Designing a minibinder against acylphosphatase

The edge of a beta sheet poses a twofold chemical problem: its backbone needs hydrogen-bond partners in the proper register, while its side chains need neighbors of suitable shape and charge. The target here, an acylphosphatase from the Terrabacteria group, presents such an edge to an 89-residue minibinder. All the structures described, and every gain, loss or lack of change, are estimated by computation rather than measured.

Target sequence: MTEKRMRIIIEGRFQGMNFRYHTQQQAKKFGIGGFIRTLSDGRIEIDMQGTDEQIEQMLKWCQEEPHSSNIKTILYRYDEPTERYSDFKVR

Starting binder: MSKEELKKVIEEGFEELLALLPEDLRKKSIKAQEELEKKGKLGLAIVLYDPKNGRPMYVITINIDSIEEAKEKIKKAKKMILKSLEENQ

Co-folded model of the target and the binder:
Amino acid sequence: MTEKRMRIIIEGRFQGMNFRYHTQQQAKKFGIGGFIRTLSDGRIEIDMQGTDEQIEQMLKWCQEEPHSSNIKTILYRYDEPTERYSDFKVR
Amino acid sequence: MSKEELKKVIEEGFEELLALLPEDLRKKSIKAQEELEKKGKLGLAIVLYDPKNGRPMYVITINIDSIEEAKEKIKKAKKMILKSLEENQ
């Protein structure tokens, strides 16, 4: 099974911890591993690893209403796979 | 200032950016911009080579709400594209 890694940076207005916990919940539903955290400059970082289908599901979810209304910029790219994540954490 | 005028500025800027891209990134950018428009979002979606590692990177700005912002985002995207062409030659 070939896993791929995606790194996402999101800029926007987020309401406390809700977006990060909602993201974790969706990641568990899709079965994708990784983490989400708030960077020191206030942007959100998502680092995730899974199948092409799992990654596409997460990307689509991130861009759906209602949280998409709080997003200004999304940057994402594939990156080299790392050791396998066993779960999806809020950091 | 009208929403129609803003849309025209974004569309013209997008075409200008596409002219700078190689064919594979141009196709990806067109698809990403079409998907953004299907959602009813006024925004700009561009795929370029990340200057740091040469891999395709999607840069998507949504909810653009002024001509000033549109011009600023188009200018930044153009700068990123030109820098990535320099770094990856």
């Amino acid at each position: 099974m070939t896993e791929k890694r995606m790194r996402i940076i999101i800029e926007g207005r987020f309401q406390g911890m809700n977006f990060r916990y909602h993201t974790q919940q969706q990641a568990k539903k899709f079965g994708i591993g990784g983490f989400i955290r708030t960077l020191s400059d206030g942007r959100i970082e998502i680092d995730m690893q899974g199948t092409d289908e799992q990654i596409e599901q997460m990307l689509k979810w991130c861009q759906e209403e209602p949280h998409s209304s709080n997003i200004k910029t999304i940057l994402y790219r594939y990156d080299e796979p790392t050791e396998r994540y066993s779960d999806f954490k809020v950091r | 200032m009208s929403k129609e005028e803003l849309k025209k500025v974004i569309e013209e800027g997008f075409e200008e950016l596409l002219a700078l891209l190689p064919e594979d990134l141009r196709k990806k950018s067109i698809k990403a911009q079409e998907e953004l428009e299907k959602k009813g979002k006024l925004g700009l979606a561009i795929v370029l080579y990340d200057p740091k590692n040469g891999r395709p990177m999607y840069v998507i700005t949504i909810n653009i709400d002024s001509i000033e912002e549109a011009k600023e985002k188009i200018k930044k995207a153009k700068k990123m594209i030109l820098k990535s062409l320099e770094e990856n030659q």

The binder's second strand pairs with the target, binder Y58, I60 and I62 making backbone hydrogen bonds to target Y76, I74 and K72, respectively. Around this seam, binder K41, D50, R55 and E69 form salt bridges with target E65, R77, E80 and K72. Each variant is made from, and compared with, the best binder so far, called the working design. Substitutions are always in the binder.

(1) I60->V, in the second strand, leaves predicted binding about the same. Valine keeps the backbone hydrogen bond to target I74 but, being one carbon smaller, no longer rests against target Y76. That side-chain contact appears dispensable. The starting binder remains the working design.

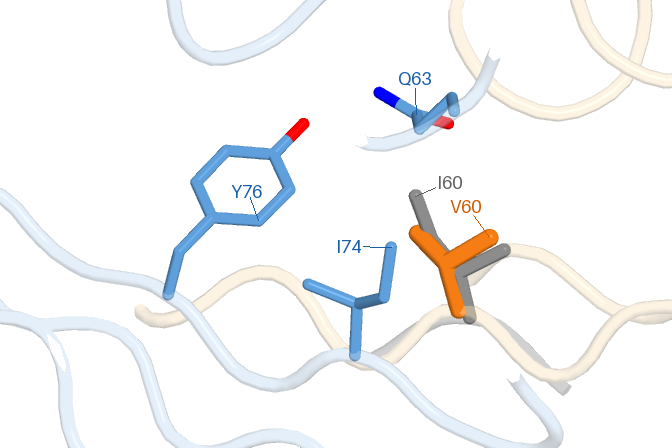
I60->V with target Q63, I74 and Y76, showing the old side chain in gray, the new one in orange and target residues in blue. Throughout, dashed lines are the polar contacts of just the one model drawn; the discussion ignores those that don't recur across predictions.

(2) K39->L + I60->S is predicted to destabilize the complex. In the second helix, leucine settles against target Q63, which lysine only grazed. Serine preserves the strand pairing but gives up contact with target Y76. Nearby, binder I62 loses a hydrogen bond to target K72, while binder N63 gains one to the backbone of target S68. A small polar residue may suit this nonpolar stretch poorly, although either substitution could be responsible. Neither is kept.

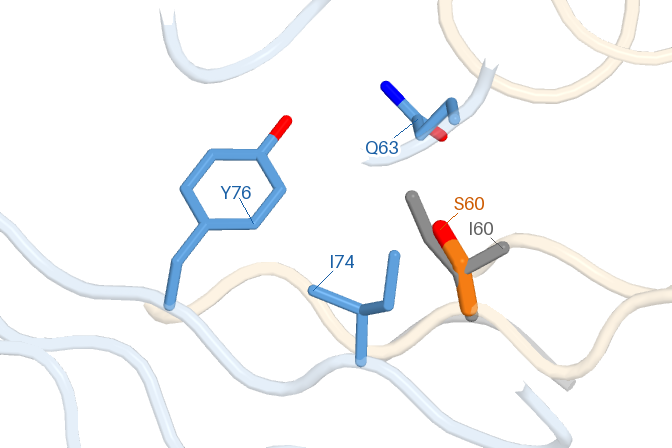
I60->S with target Q63, I74 and Y76.

(3) R55->K + K73->L comes out level in the prediction. On the second strand, lysine maintains the salt bridge that arginine made with target E80, as expected when charge is conserved. In the third helix, leucine loses only a marginal contact with target T73. The working design is unchanged.

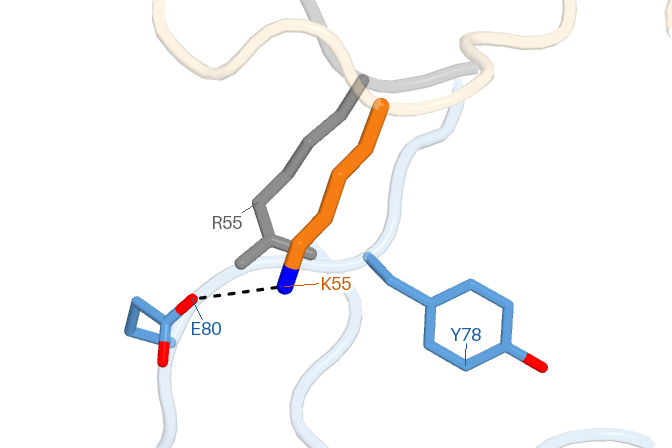
R55->K beside target Y78 and E80.

(4) K73->A is neutral in the calculation and is not adopted. Alanine, like leucine, drops the faint contact with target T73, suggesting that this helix position contributes little to the interface.

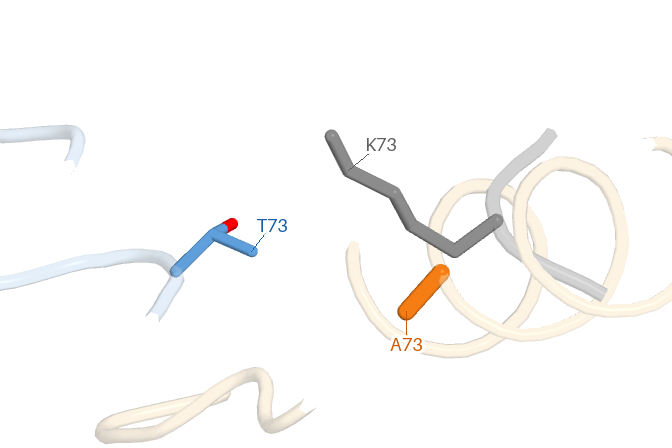
K73->A near target T73.

(5) Y58->I, in the second strand, is predicted to bind far worse and is discarded. Isoleucine retains both the backbone pairing and side-chain contact with target Y76, though binder I62 loses touch with target I71. These contacts hardly explain so large an effect. Plausibly, a flat aromatic ring fits against the target tyrosine in a way that a branched aliphatic group cannot.

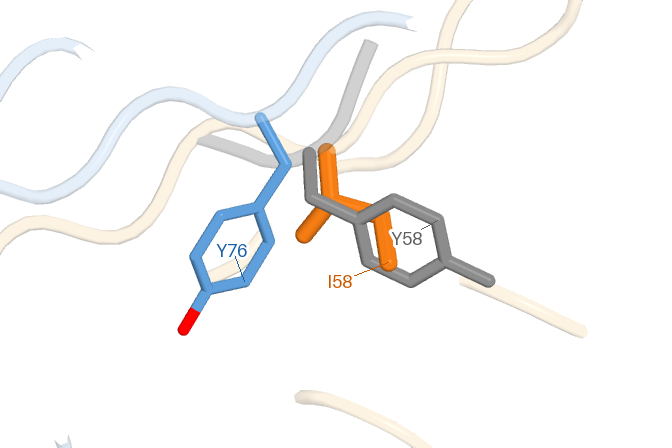
Y58->I beside target Y76.

(6) I62->F, in the second strand, is predicted to stabilize the complex. Isoleucine lay against target S68 and I71; phenylalanine reaches target Q63, I71 and I74 while preserving the hydrogen bonds to target K72. Binder D50 and I60 also gain packing against target R77 and I74, respectively. The phenyl ring seems well sized for this largely nonpolar patch, and the variant becomes the working design.

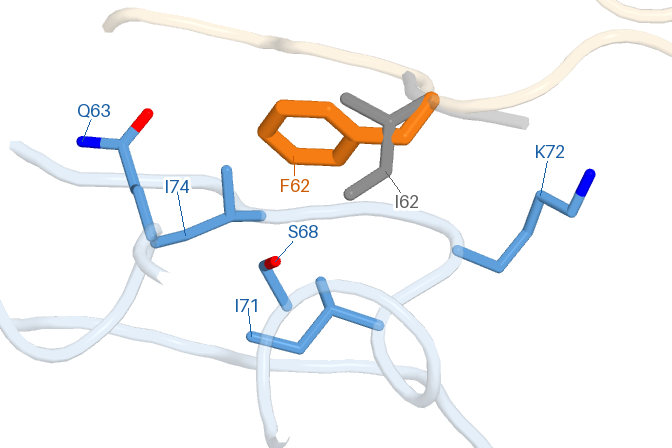
I62->F among target Q63, S68, I71, K72 and I74.

(7) I81->V makes no appreciable difference to predicted binding. Neither side chain at this third-helix position has a lasting contact with the target, and isoleucine stays.

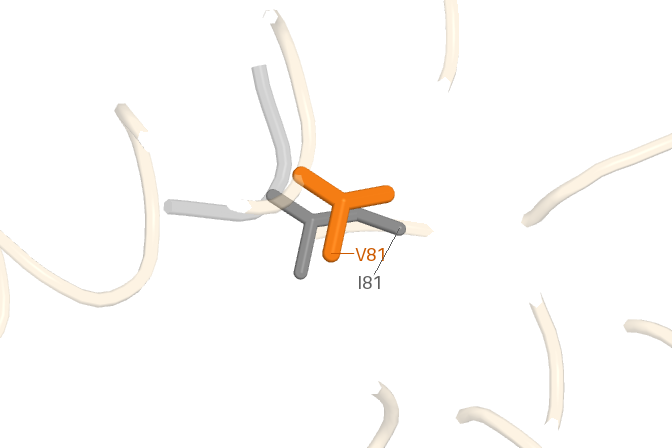
I81->V, with no target residue near enough to draw.

(8) V59->F + D65->S is neither favored nor disfavored by the calculation. On the second strand, phenylalanine adds target T73 to valine's contact with target L75. Binder T61 also meets target T73, but binder I60 loses its packing against target I74. Loop position 65 engages the target in neither form. The added contacts bring no evident net benefit, and the pair is set aside.

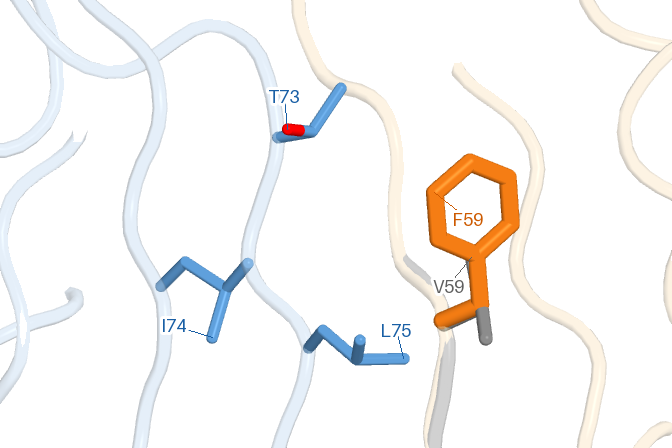
V59->F with target T73, I74 and L75.

(9) D50->R + Y58->V is predicted to impair binding severely. In the first strand, arginine replaces the salt bridge to target R77 with a close approach of positive charges. Valine still pairs with and touches target Y76 but, like isoleucine in variant 5, lacks a ring. Repulsion and ring loss probably both contribute, in unknown proportions. Both substitutions are dropped.

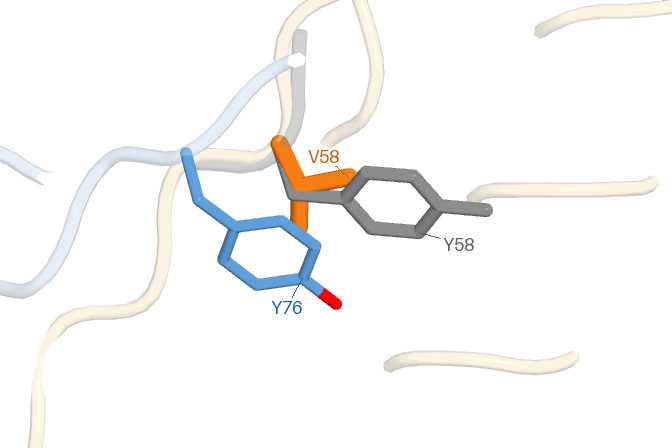
Y58->V beside target Y76.

(10) K39->Y + M57->Y comes out behind in the prediction and is not retained. Binder Y39 lies against target Q63 and E64, where lysine only brushed the former. On the second strand, Y57 adds target Y76 to methionine's contacts with target L75 and R77. Binder F62 and N63 gain contacts, while binder D50 and I60 lose packing. The bulky rings may disturb the fit, but the contacts identify no clear cause.

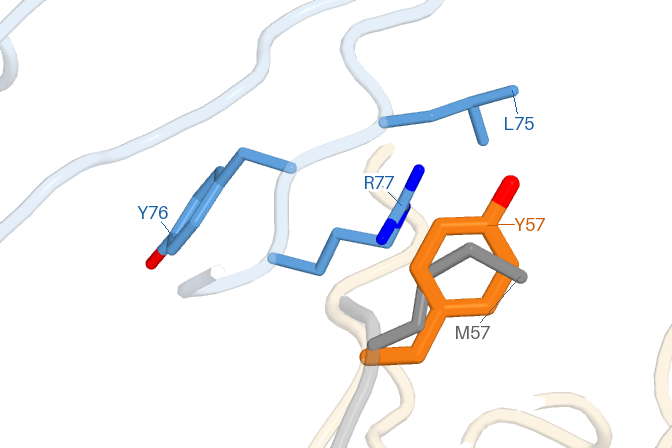
M57->Y with target L75, Y76 and R77.

(11) E12->A + I60->V is predicted to bind about as well as the working design, which stands. Position 12, in the first helix, has no persistent target contact before or after. Valine again lets go of target Y76 while holding target I74. New contacts, from binder T61 to target K72 and T73 and from binder K76 to target E11, yield no net advantage.

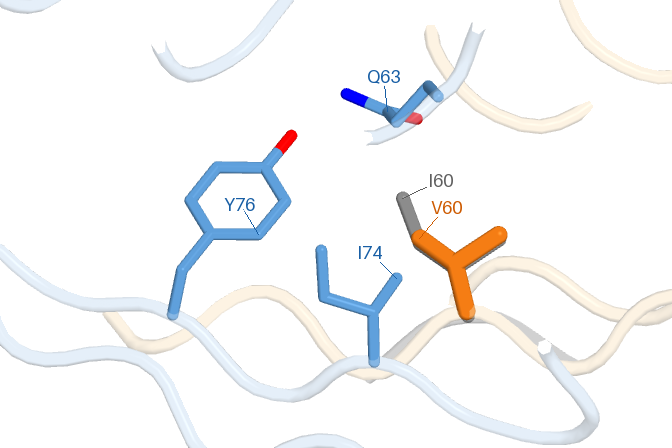
I60->V with target Q63, I74 and Y76.

(12) D50->K + Y58->F is disfavored by the calculation and is rejected. Lysine still touches target R77 but cannot form aspartate's salt bridge, whereas phenylalanine preserves tyrosine's contacts with target Y76. The charge reversal is therefore the likelier cause, although this pair does not isolate it.

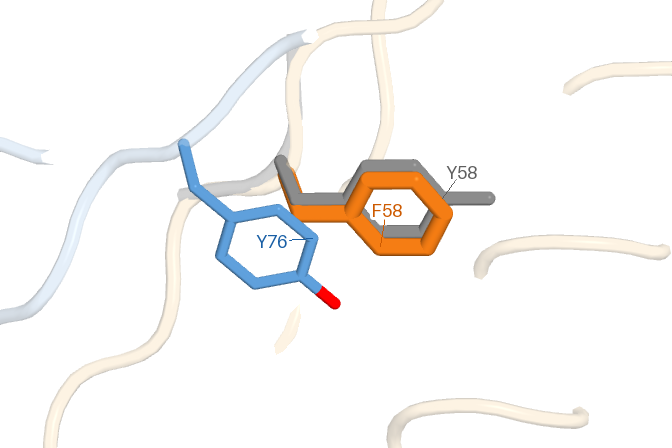
Y58->F beside target Y76.

(13) R55->M has essentially no effect on predicted stability. Methionine trades the salt bridge with target E80 for nonpolar contact with target Y78. Either the two interactions are of similar value or neither matters much. Arginine remains in place.

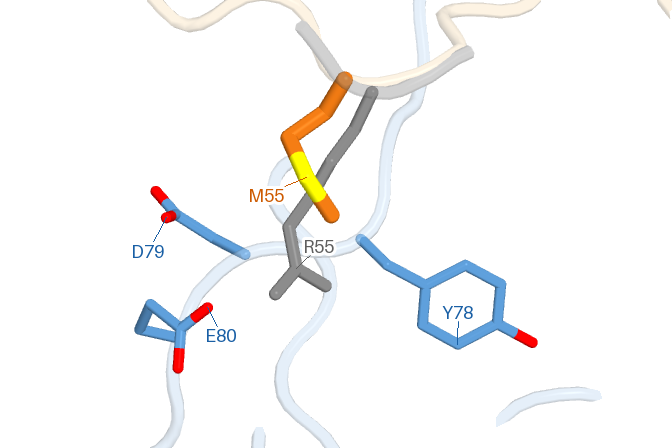
R55->M with target Y78, D79 and E80.

(14) F62->W + N63->S is predicted to bind worse. Tryptophan keeps phenylalanine's packing partners and adds target K72, but loses a hydrogen bond to that residue, although the strand pairing survives. In the adjoining loop, serine retains asparagine's backbone hydrogen bond to target K72, and binder D65 gains a salt bridge to the same lysine. The indole may be too large for the patch, though serine could also be at fault. Neither is carried forward.

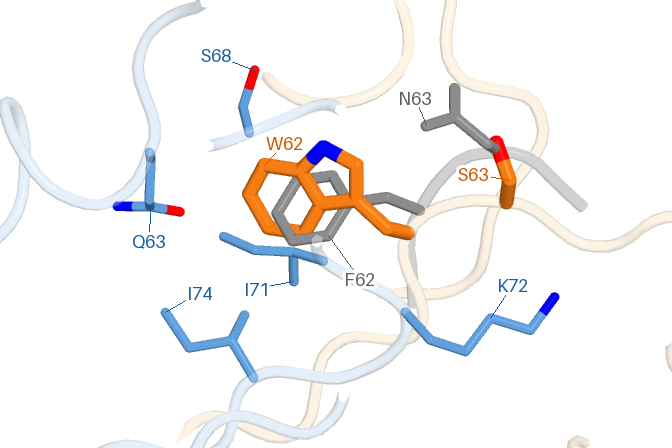
F62->W + N63->S among target Q63, S68, I71, K72 and I74.

(15) A32->L + A77->S comes out ahead in the prediction and becomes the working design. Neither alanine had a lasting target contact. Leucine, in the second helix, now just reaches target Y76, while serine, in the third, gains no partner. Binder D50 and M57 lose packing against target R77, as does binder I60 against target I74. The contacts do not explain the gain; altered packing within the binder is one possibility.

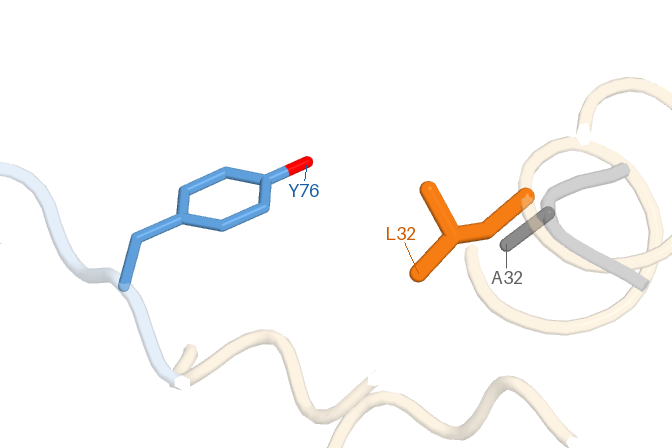
A32->L near target Y76.

(16) Y58->F leaves the predicted stability of the complex about where it was and is not adopted. Backbone pairing and ring contact with target Y76 persist, although the salt bridge from binder D50 to target R77 lapses. Set beside variant 5, this suggests that the ring matters and its hydroxyl group does not.

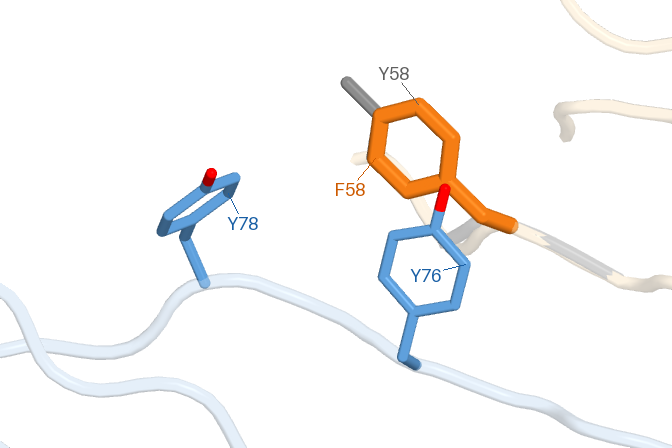
Y58->F with target Y76 and Y78.

(17) E12->A + Y58->F comes out even in the calculation. Position 12 still makes no sustained target contact, and phenylalanine meets target Y76 as tyrosine did. Both substitutions appear tolerated, but the working design stays as it is.

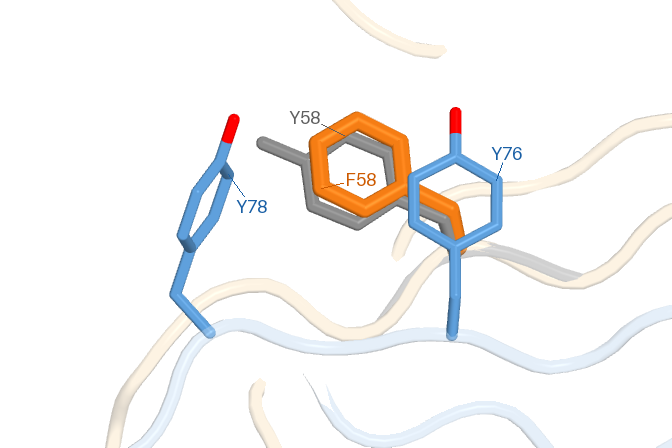
Y58->F near target Y76 and Y78.

(18) N53->D + Y58->F is predicted to improve binding, and both are kept. In the loop before the second strand, asparagine only skimmed target R77; aspartate forms a salt bridge with it, despite lying near the negative target D79. Binder R55 now also contacts target R77, bringing like charges together. Phenylalanine preserves the contacts with target Y76 and was neutral alone, so the new aspartate is the probable source of the gain.

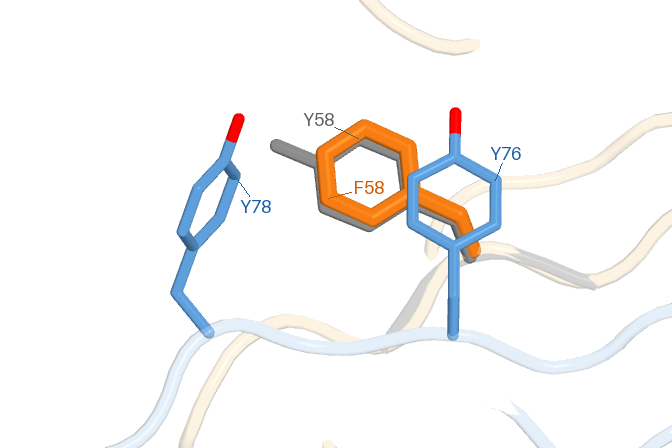
Y58->F alongside target Y76 and Y78.

The best design overall is variant 18, which carries A32->L + N53->D + Y58->F + I62->F + A77->S. It is predicted to bind far better than the starting binder, and its interface is modelled with confidence.

Final binder: MSKEELKKVIEEGFEELLALLPEDLRKKSIKLQEELEKKGKLGLAIVLYDPKDGRPMFVITFNIDSIEEAKEKIKKSKKMILKSLEENQ

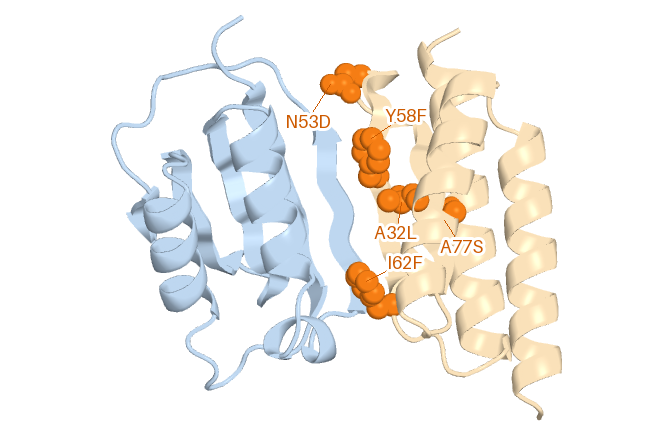
The final complex, with the target in pale blue, the binder in pale orange and side chains that differ from the start as orange spheres.

For this target, the predictions favor a binder strand whose positions 58, 60 and 62 pair with the backbone of target Y76, I74 and K72. Binder position 58 calls for an aromatic ring, either tyrosine or phenylalanine, against target Y76, and position 62 does best with phenylalanine against target I71 and I74. Between them, position 60 accepts isoleucine or valine, while nonpolar residues at 57 and 59 cover target L75. Acidic side chains at binder positions 50 and 53 suit target R77, and binder K41 and E69 retain flanking salt bridges, though their importance is untested. Binder L32 and S77 are favored as a pair, whereas positions 12, 55, 73 and 81 tolerate the changes tried.

The clearest thing to avoid is a branched aliphatic residue at binder position 58. The predictions also caution against a positive charge at 50, serine at 60 or 63, tryptophan at 62, tyrosine at 57, and leucine or tyrosine at 39, though each of these appears only alongside another substitution.